# Designing a nanobody against arsenate reductase

The target is arsenate reductase from *Chryseobacterium koreense*.

Target sequence: MITLLHNNSCSKSRCVFDYLEAEKIPYELVDFVNHPVSEQFLKSVLQKLNLPVEALIRKNEMLFQEQFAQKDISEEEWIKILIENPELMQRPILIKEEAAIIGRPFEKVVEFLKK

Starting nanobody, numbered sequentially along its chain: QVQLQESGGGLVQPGGSLRLSCAASGRTSNIDAASWFRQAPGKEREFVATALWRRDYSFYADSVQGRFTVSRDNAKNTVYLQMNSLKPEDTAVYYCAILLDDPDKDNSLYWGQGTQVTVSS

In silico complex, binder last:
Amino acid sequence: MITLLHNNSCSKSRCVFDYLEAEKIPYELVDFVNHPVSEQFLKSVLQKLNLPVEALIRKNEMLFQEQFAQKDISEEEWIKILIENPELMQRPILIKEEAAIIGRPFEKVVEFLKK
Amino acid sequence: QVQLQESGGGLVQPGGSLRLSCAASGRTSNIDAASWFRQAPGKEREFVATALWRRDYSFYADSVQGRFTVSRDNAKNTVYLQMNSLKPEDTAVYYCAILLDDPDKDNSLYWGQGTQVTVSS
Repeated sequence: MITLLHNNSCSKSRCVFDYLEAEKIPYELVDFVNHPVSEQFLKSVLQKLNLPVEALIRKNEMLFQEQFAQKDISEEEWIKILIENPELMQRPILIKEEAAIIGRPFEKVVEFLKK
Repeated sequence: QVQLQESGGGLVQPGGSLRLSCAASGRTSNIDAASWFRQAPGKEREFVATALWRRDYSFYADSVQGRFTVSRDNAKNTVYLQMNSLKPEDTAVYYCAILLDDPDKDNSLYWGQGTQVTVSS
């Protein structure tokens, strides 16, 4: 079962959504902007990504630059910040049982989901 | 920063064929995918086909699978839609869309102006 962390206002996220629909790949959609995920869930995603929390931070966002860029923030605190401020969270993310990827560039999505 | 020029639309009889072209110019060094969408009168815009730019892989909506073929010419920054066995329900404005590989932006999708395809006897 594939889980897609999705934001409908994001072009890359919509393209991955279209791909899953067109190829009839079963998936569960998680709209993390309108229905915040738990800390436990995001921690599990980071473990499956095998990436530091910094990889999920959208550093070009004005909120990041104004409020967070000059602070020394722990990973635990970043997890809370990303849940509370979903515009900062990198997307799309595709999640399998034991692995996950950030869905950029699109060719990584195709490779990740190969049969 | 990207300009898209579509061509190839027109009036065709059922069972006929058309080939749409969409040429991208401007800042085109980081194209990730090229897509076709369509919008019929009174309906929402719907996905038709996508070609990956850096890998020979394409995918299609069910309604056009086996009849339409998307392709691209990377040297010309052009994506094509070959439409065969056209049906009246294929009548729509067809839009080209180009997705750039920009990891930090939500809105990296660029649209053409659309080209009308009409399938009528």

All structures and binding effects described here are predicted by computation rather than measured in a laboratory.

## Phe59 and the CDR3 loop

The first candidate combines F59H and D106A. The binder's Phe59, in CDR2, rests against target Tyr19, Ala22, Glu23 and Phe106. Its Asp106, in CDR3, forms salt bridges with target Arg58 and Arg91, lies against Cys10 and hydrogen bonds to Ser11. The candidate underperforms the starting design by a wide margin in silico and yields no reliable binding geometry. Histidine is more polar than phenylalanine and alanine cannot pair with arginine, so either could be responsible.

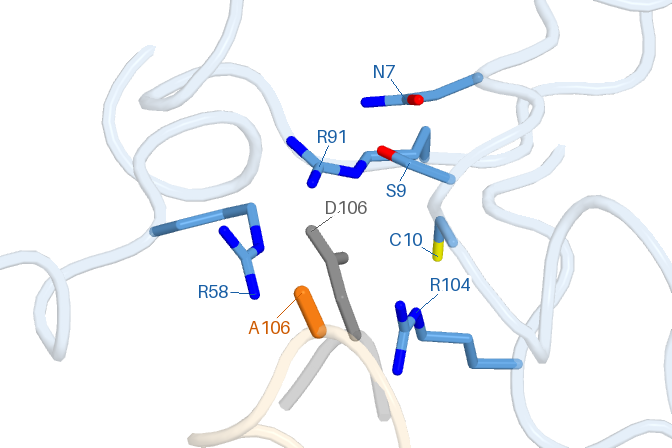
D106A near target Cys10, Arg58 and Arg91, with the old side chain gray, the new one orange and target residues blue. In every panel, a dashed line is a polar contact in that particular model; the discussion ignores those that don't recur across predictions.

F59R alters the same aromatic contact, together with P103M in CDR3, where the proline backbone hydrogen bonds to target Gln90 and Arg104. This pair underperforms in silico, and its placement is uncertain. Arginine may suit the largely nonpolar patch poorly, or the loop may need proline's rigidity.

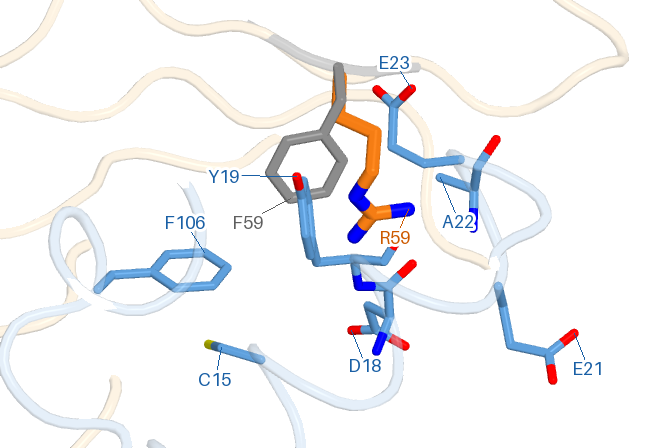
F59R, overlaid on the earlier pose, near target Tyr19, Ala22, Glu23 and Phe106.

L100F enlarges a CDR3 residue that meets the target only through a backbone hydrogen bond to Lys12. The candidate outperforms in silico and becomes the parent, the best design so far, on which further substitutions are made. Phe100 keeps that bond, while binder Asp104 gains a hydrogen bond to target Gln90, and binder Ser108 and Leu109 gain backbone hydrogen bonds to Ser11. The benefit is probably indirect, through the shape of the loop.

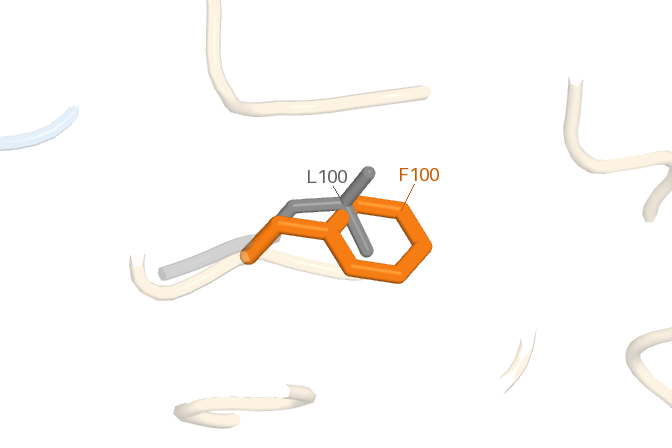
L100F, with no target residue near enough to be drawn.

## CDR2 and the polar residues of CDR3

R54V and R55N replace CDR2 arginines that form salt bridges with target Glu107 and Glu111, respectively, while N107L replaces a CDR3 residue that grazes Ser9 and Ser11. In silico the candidate underperforms the parent. Its pose is unresolved, leaving lost charge pairing and a nonpolar group beside the serines as possible causes.

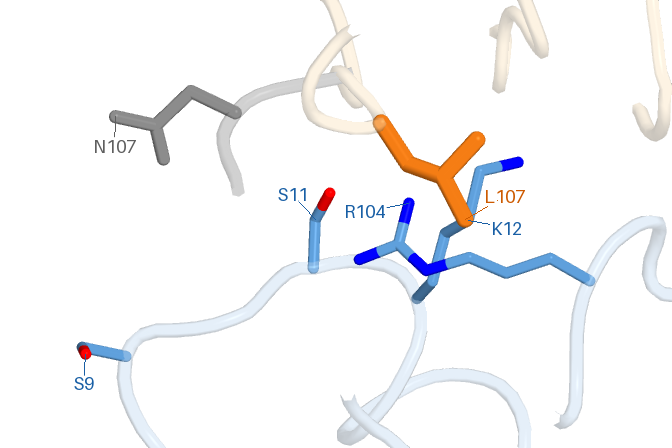
N107L, overlaid on the parent's pose, near target Ser9, Ser11, Lys12 and Arg104.

The next candidate carries S58K, D101W and D106L. Binder Ser58 only brushes target Glu23, Asp101 lies against Pro105, and Asp106 pairs with Arg58 and Arg91. It underperforms heavily in silico, with no dependable pose. Leucine resembles aspartate in size but offers the arginines no charge, although the added lysine or bulky tryptophan could also interfere.

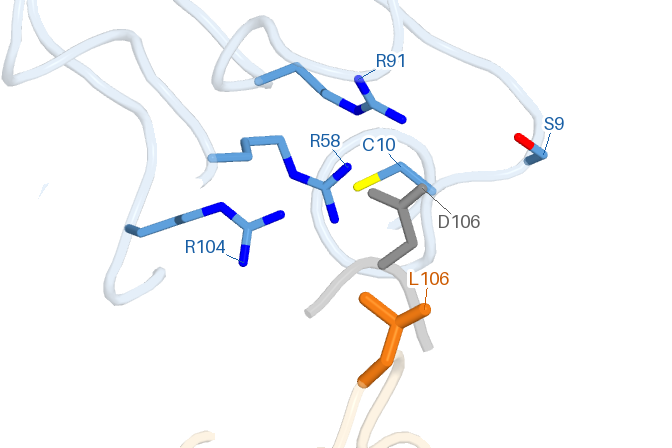
D106L, overlaid on the parent's pose, near target Cys10, Arg58 and Arg91.

R54H, F59Y and S108V change the binder's partner for target Glu107, its ring against Tyr19 and Phe106, and a serine that makes a backbone hydrogen bond to Ser11. The result falls far below the parent in silico, and no trustworthy complex emerges. Even tyrosine's extra hydroxyl may be awkward at position 59, but its effect cannot be separated from the others.

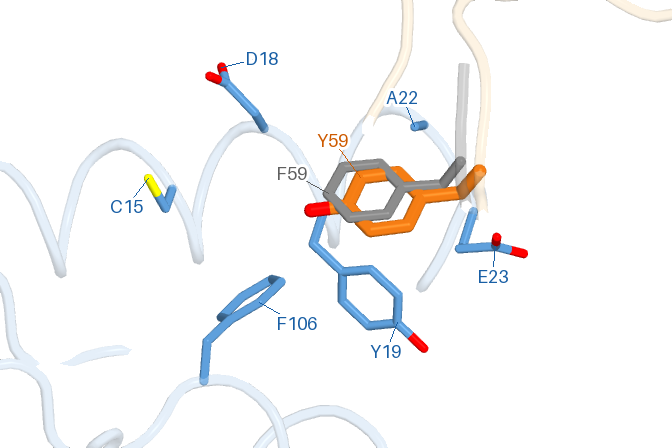
F59Y near target Asp18, Tyr19, Ala22, Glu23 and Phe106.

Y57F removes the hydroxyl from a CDR2 tyrosine that hydrogen bonds to target Glu23 and lies against Tyr19, Val110 and Lys114. The candidate matches the parent in silico and is not carried forward. Phe57 keeps the packing without the hydrogen bond, which suggests that the hydroxyl adds little.

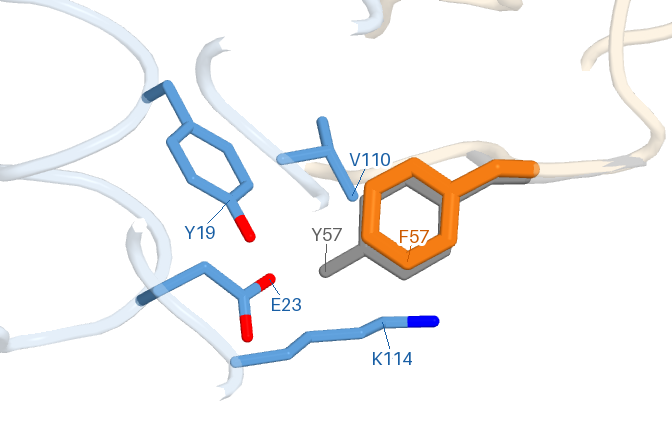
Y57F near target Tyr19, Glu23, Val110 and Lys114.

Y57L replaces that ring altogether. It comes with L52Y, at a CDR2 leucine nestled against target Phe106, Glu107 and Val110, and with D106I at the arginine-facing aspartate. Together they underperform greatly in silico, and the binder cannot be placed with confidence. Crowding at position 52 or poorer packing at 57 may contribute, and once again a large setback accompanies the removal of Asp106.

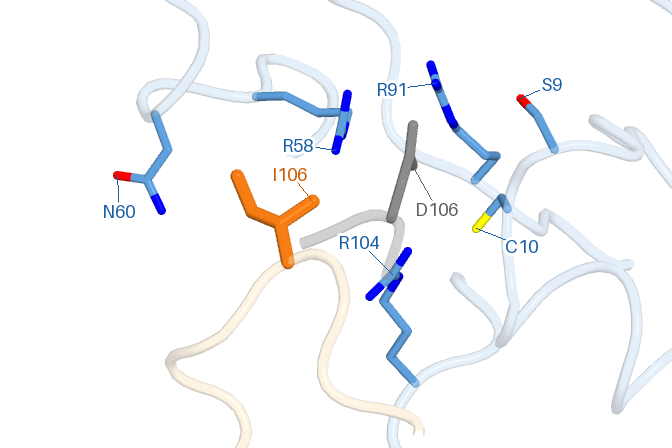
D106I, overlaid on the parent's pose, near target Cys10, Arg58, Asn60 and Arg91.

## CDR1 and the edges of the interface

A33V enlarges a CDR1 alanine that scarcely reaches target Phe106, and N107D adds a charge to the residue skimming Ser9 and Ser11. This candidate outperforms by a wide margin in silico and becomes the parent. Val33 now packs against Phe106, while Asp107 meets Cys10 and hydrogen bonds to the Ser11 backbone. Binder Phe59 also reaches target Asp18, though Leu52 loses Val110 and CDR3 gives up backbone hydrogen bonds to Arg58 and Arg104. Valine plausibly fills a gap, and aspartate is a good acceptor for a backbone amide, but this comparison cannot divide the credit.

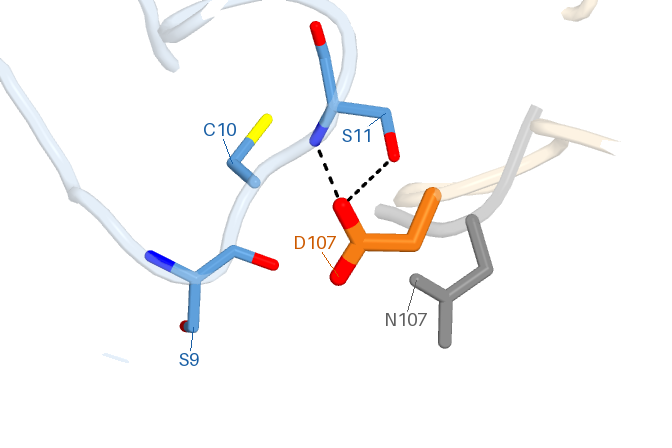
N107D near target Ser9, Cys10 and Ser11.

S58N changes the binder's marginal contact with target Glu23, and K105T changes a CDR3 residue with a backbone hydrogen bond to Arg104. The pair underperforms in silico. Both interactions persist, so the contacts do not explain the decline.

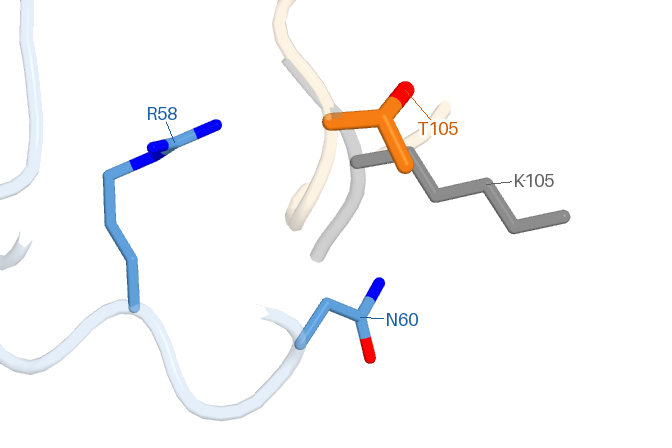
K105T near target Arg58 and Asn60.

D32N and R55G each remove a charge. Asp32, in CDR1, forms a salt bridge with target Lys12, lies against Pro105 and Phe106, and hydrogen bonds to the Phe106 backbone; Arg55 pairs with Glu111. In silico the candidate underperforms sharply. Asn32 keeps the backbone bond and adds one to Glu107, and binder Asp102 gains a backbone bond to Lys12, but Gly55 makes no lasting contact. The new hydrogen bonds apparently cannot replace the lost charge pairing and packing.

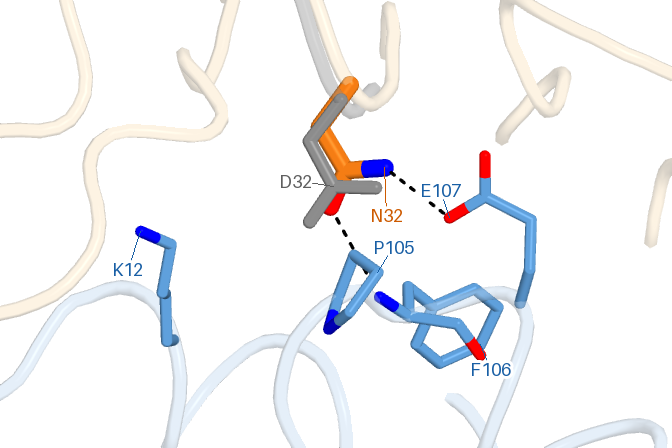
D32N near target Lys12, Pro105, Phe106 and Glu107.

## Position 57 and the flanks of CDR3

Y57F returns, again removing the hydroxyl that binds target Glu23. With it come F100L, a reversion at the backbone contact with Lys12, and L109Q, at a CDR3 leucine resting on Ser11. The combination outperforms in silico, and all three substitutions enter the parent. Phe57 still covers Tyr19 and Val110, Leu100 keeps its backbone bond, and Gln109 adds a hydrogen bond to Arg14 while staying against Ser11. Since Y57F alone was neutral earlier, glutamine's fit to this polar spot is an attractive, though unproven, explanation.

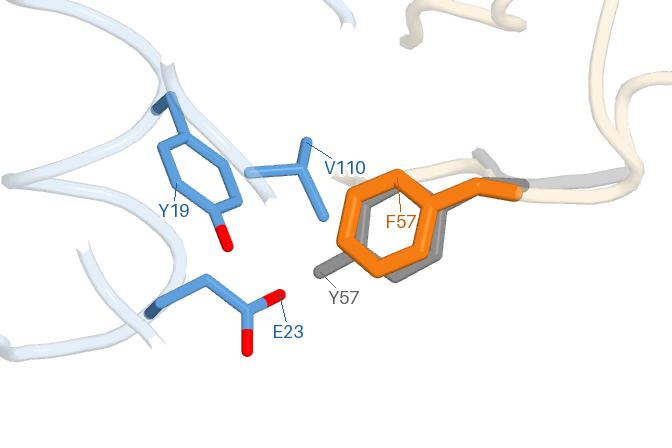
Y57F near target Tyr19, Glu23 and Val110.

In this parent, Arg54 only grazes target Pro105 and Glu107, and Asp101 lightly contacts Lys12 and Pro105. A candidate with R54K and D101R performs on a par in silico and is set aside. Lys54 has no stable contact, while Arg101 packs against Pro105 and pairs with Glu107. Binder Asp32 loses its salt bridge to Lys12, so gain and loss may cancel.

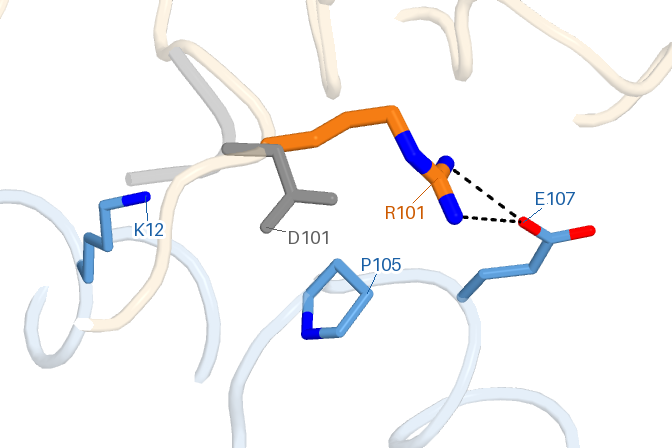
D101R near target Lys12, Pro105 and Glu107.

R55E reverses a charge that now sits near the likewise positive target Lys114, and F57Y restores the hydroxyl to the ring against Tyr19 and Val110. The outcome is essentially unchanged in silico, and the parent stays. Tyr57 regains its bond to Glu23, but Glu55 settles against the negative Glu107, which binder Asp32 also approaches. One repulsion seems to have been traded for others.

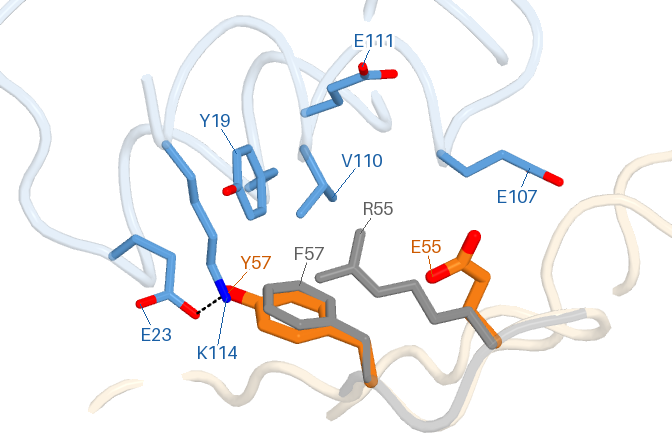
F57Y and R55E near target Tyr19, Glu23, Glu107, Val110 and Lys114.

D107N reverts a binder residue that now makes only light contact with target Ser9, Cys10 and Ser11. The candidate underperforms in silico. Asn107 still skims the serines but loses Cys10. Elsewhere, binder Arg55 meets Glu107, and Asp102 and Lys105 gain backbone bonds to Arg104. This single substitution shows that aspartate is preferred here, perhaps because its charge complements the nearby target arginines.

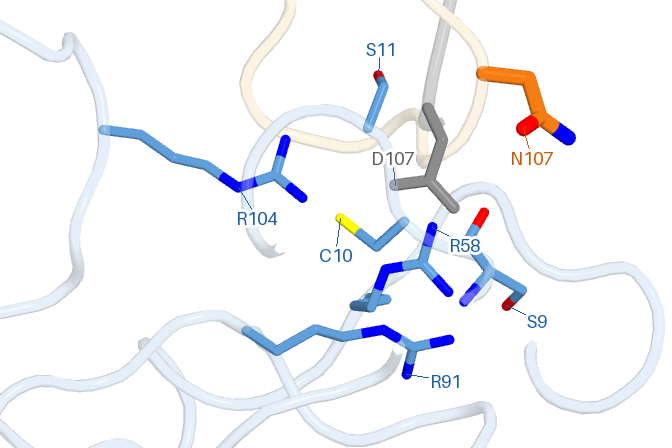
D107N near target Ser9, Cys10, Ser11, Arg58, Arg91 and Arg104.

## Leu52 and Asp32

L52I rearranges the side chain lying against target Phe106 and Glu107 without changing its size. It underperforms severely in silico, leaving no well-defined pose. Isoleucine branches closer to the backbone, so the site probably selects for shape as well as hydrophobicity, consistent with the earlier candidate containing L52Y.

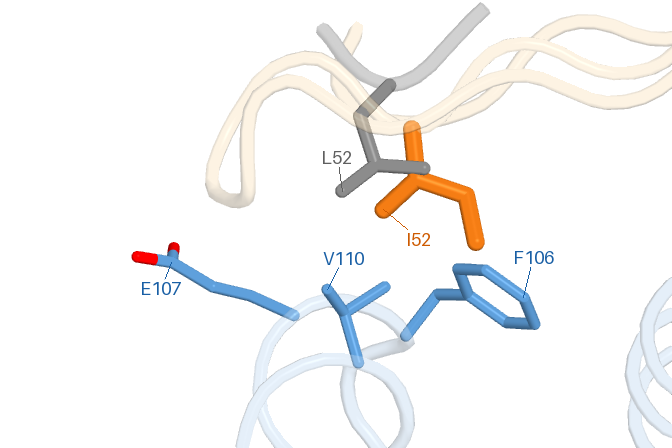
L52I, overlaid on the parent's pose, near target Phe106, Glu107 and Val110.

D32F puts an aromatic ring in place of the aspartate that pairs with target Lys12, touches Pro105 and binds the Phe106 backbone. The candidate falls far short of the parent in silico and has no credible pose. The ring is bulkier and can make neither polar interaction.

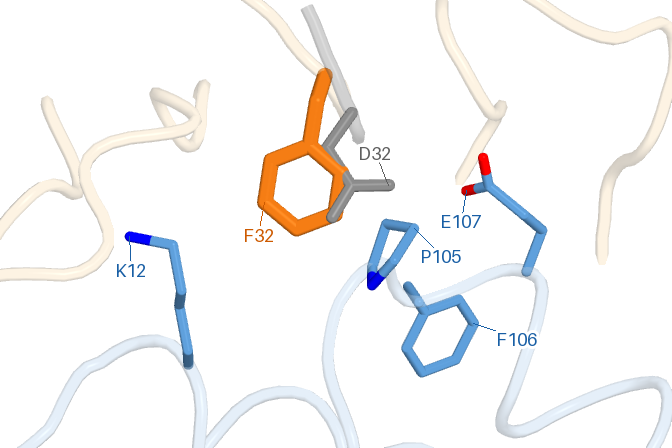
D32F near target Lys12, Pro105, Phe106 and Glu107.

D32L replaces the same Lys12 partner with a side chain closer to it in size. This candidate also underperforms by a large margin in silico, with its position undetermined. Bulk alone is therefore an unlikely explanation: asparagine, phenylalanine and leucine all lack the negative charge.

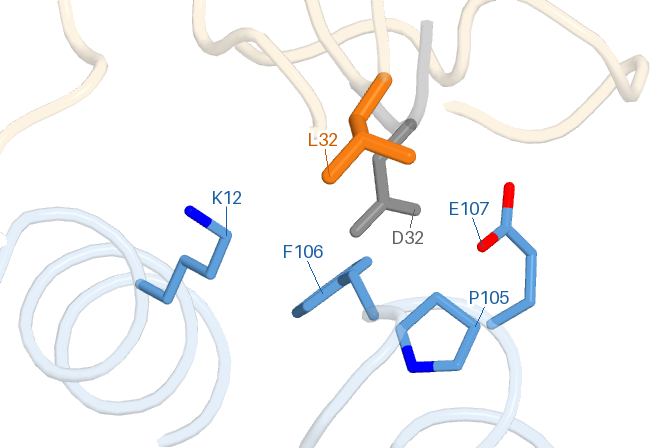
D32L near target Lys12, Pro105, Phe106 and Glu107.

## The whole interface

The best design carries A33V, Y57F, N107D and L109Q, with position 100 back to leucine. It far outperforms the starting nanobody in silico, and its interface is predicted with confidence.

Final sequence: QVQLQESGGGLVQPGGSLRLSCAASGRTSNIDVASWFRQAPGKEREFVATALWRRDFSFYADSVQGRFTVSRDNAKNTVYLQMNSLKPEDTAVYYCAILLDDPDKDDSQYWGQGTQVTVSS

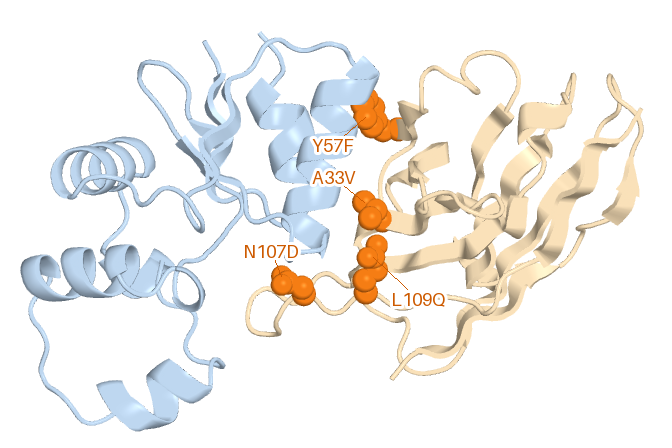
The final complex, with the target pale blue, the binder pale orange and side chains that differ from the start shown as orange spheres.

The predictions favor a binder that meets this target's basic residues with well-placed aspartates. Asp32 pairs with target Lys12, and Asp107 does better than asparagine beside Ser9 to Ser11. Asp106 pairs with Arg58 and Arg91 and appears important, although it is never changed alone. A polar Gln109 toward Arg14 belongs to a favored combination.

Against the target's helices, the predictions favor closely fitted nonpolar side chains: Leu52 and probably Val33 against Phe106, Phe59 across Tyr19, Ala22 and Phe106, and either phenylalanine or tyrosine at 57 against Tyr19 and Val110. Binder Phe47, Asp62 and Leu99 also contact the target but remain untested, while positions 54, 55 and 101 accept some changes of charged side chain. The predictions argue against neutral or hydrophobic residues at 32 and isoleucine at 52 and, less directly, against removing Asp106 or making position 59 more polar.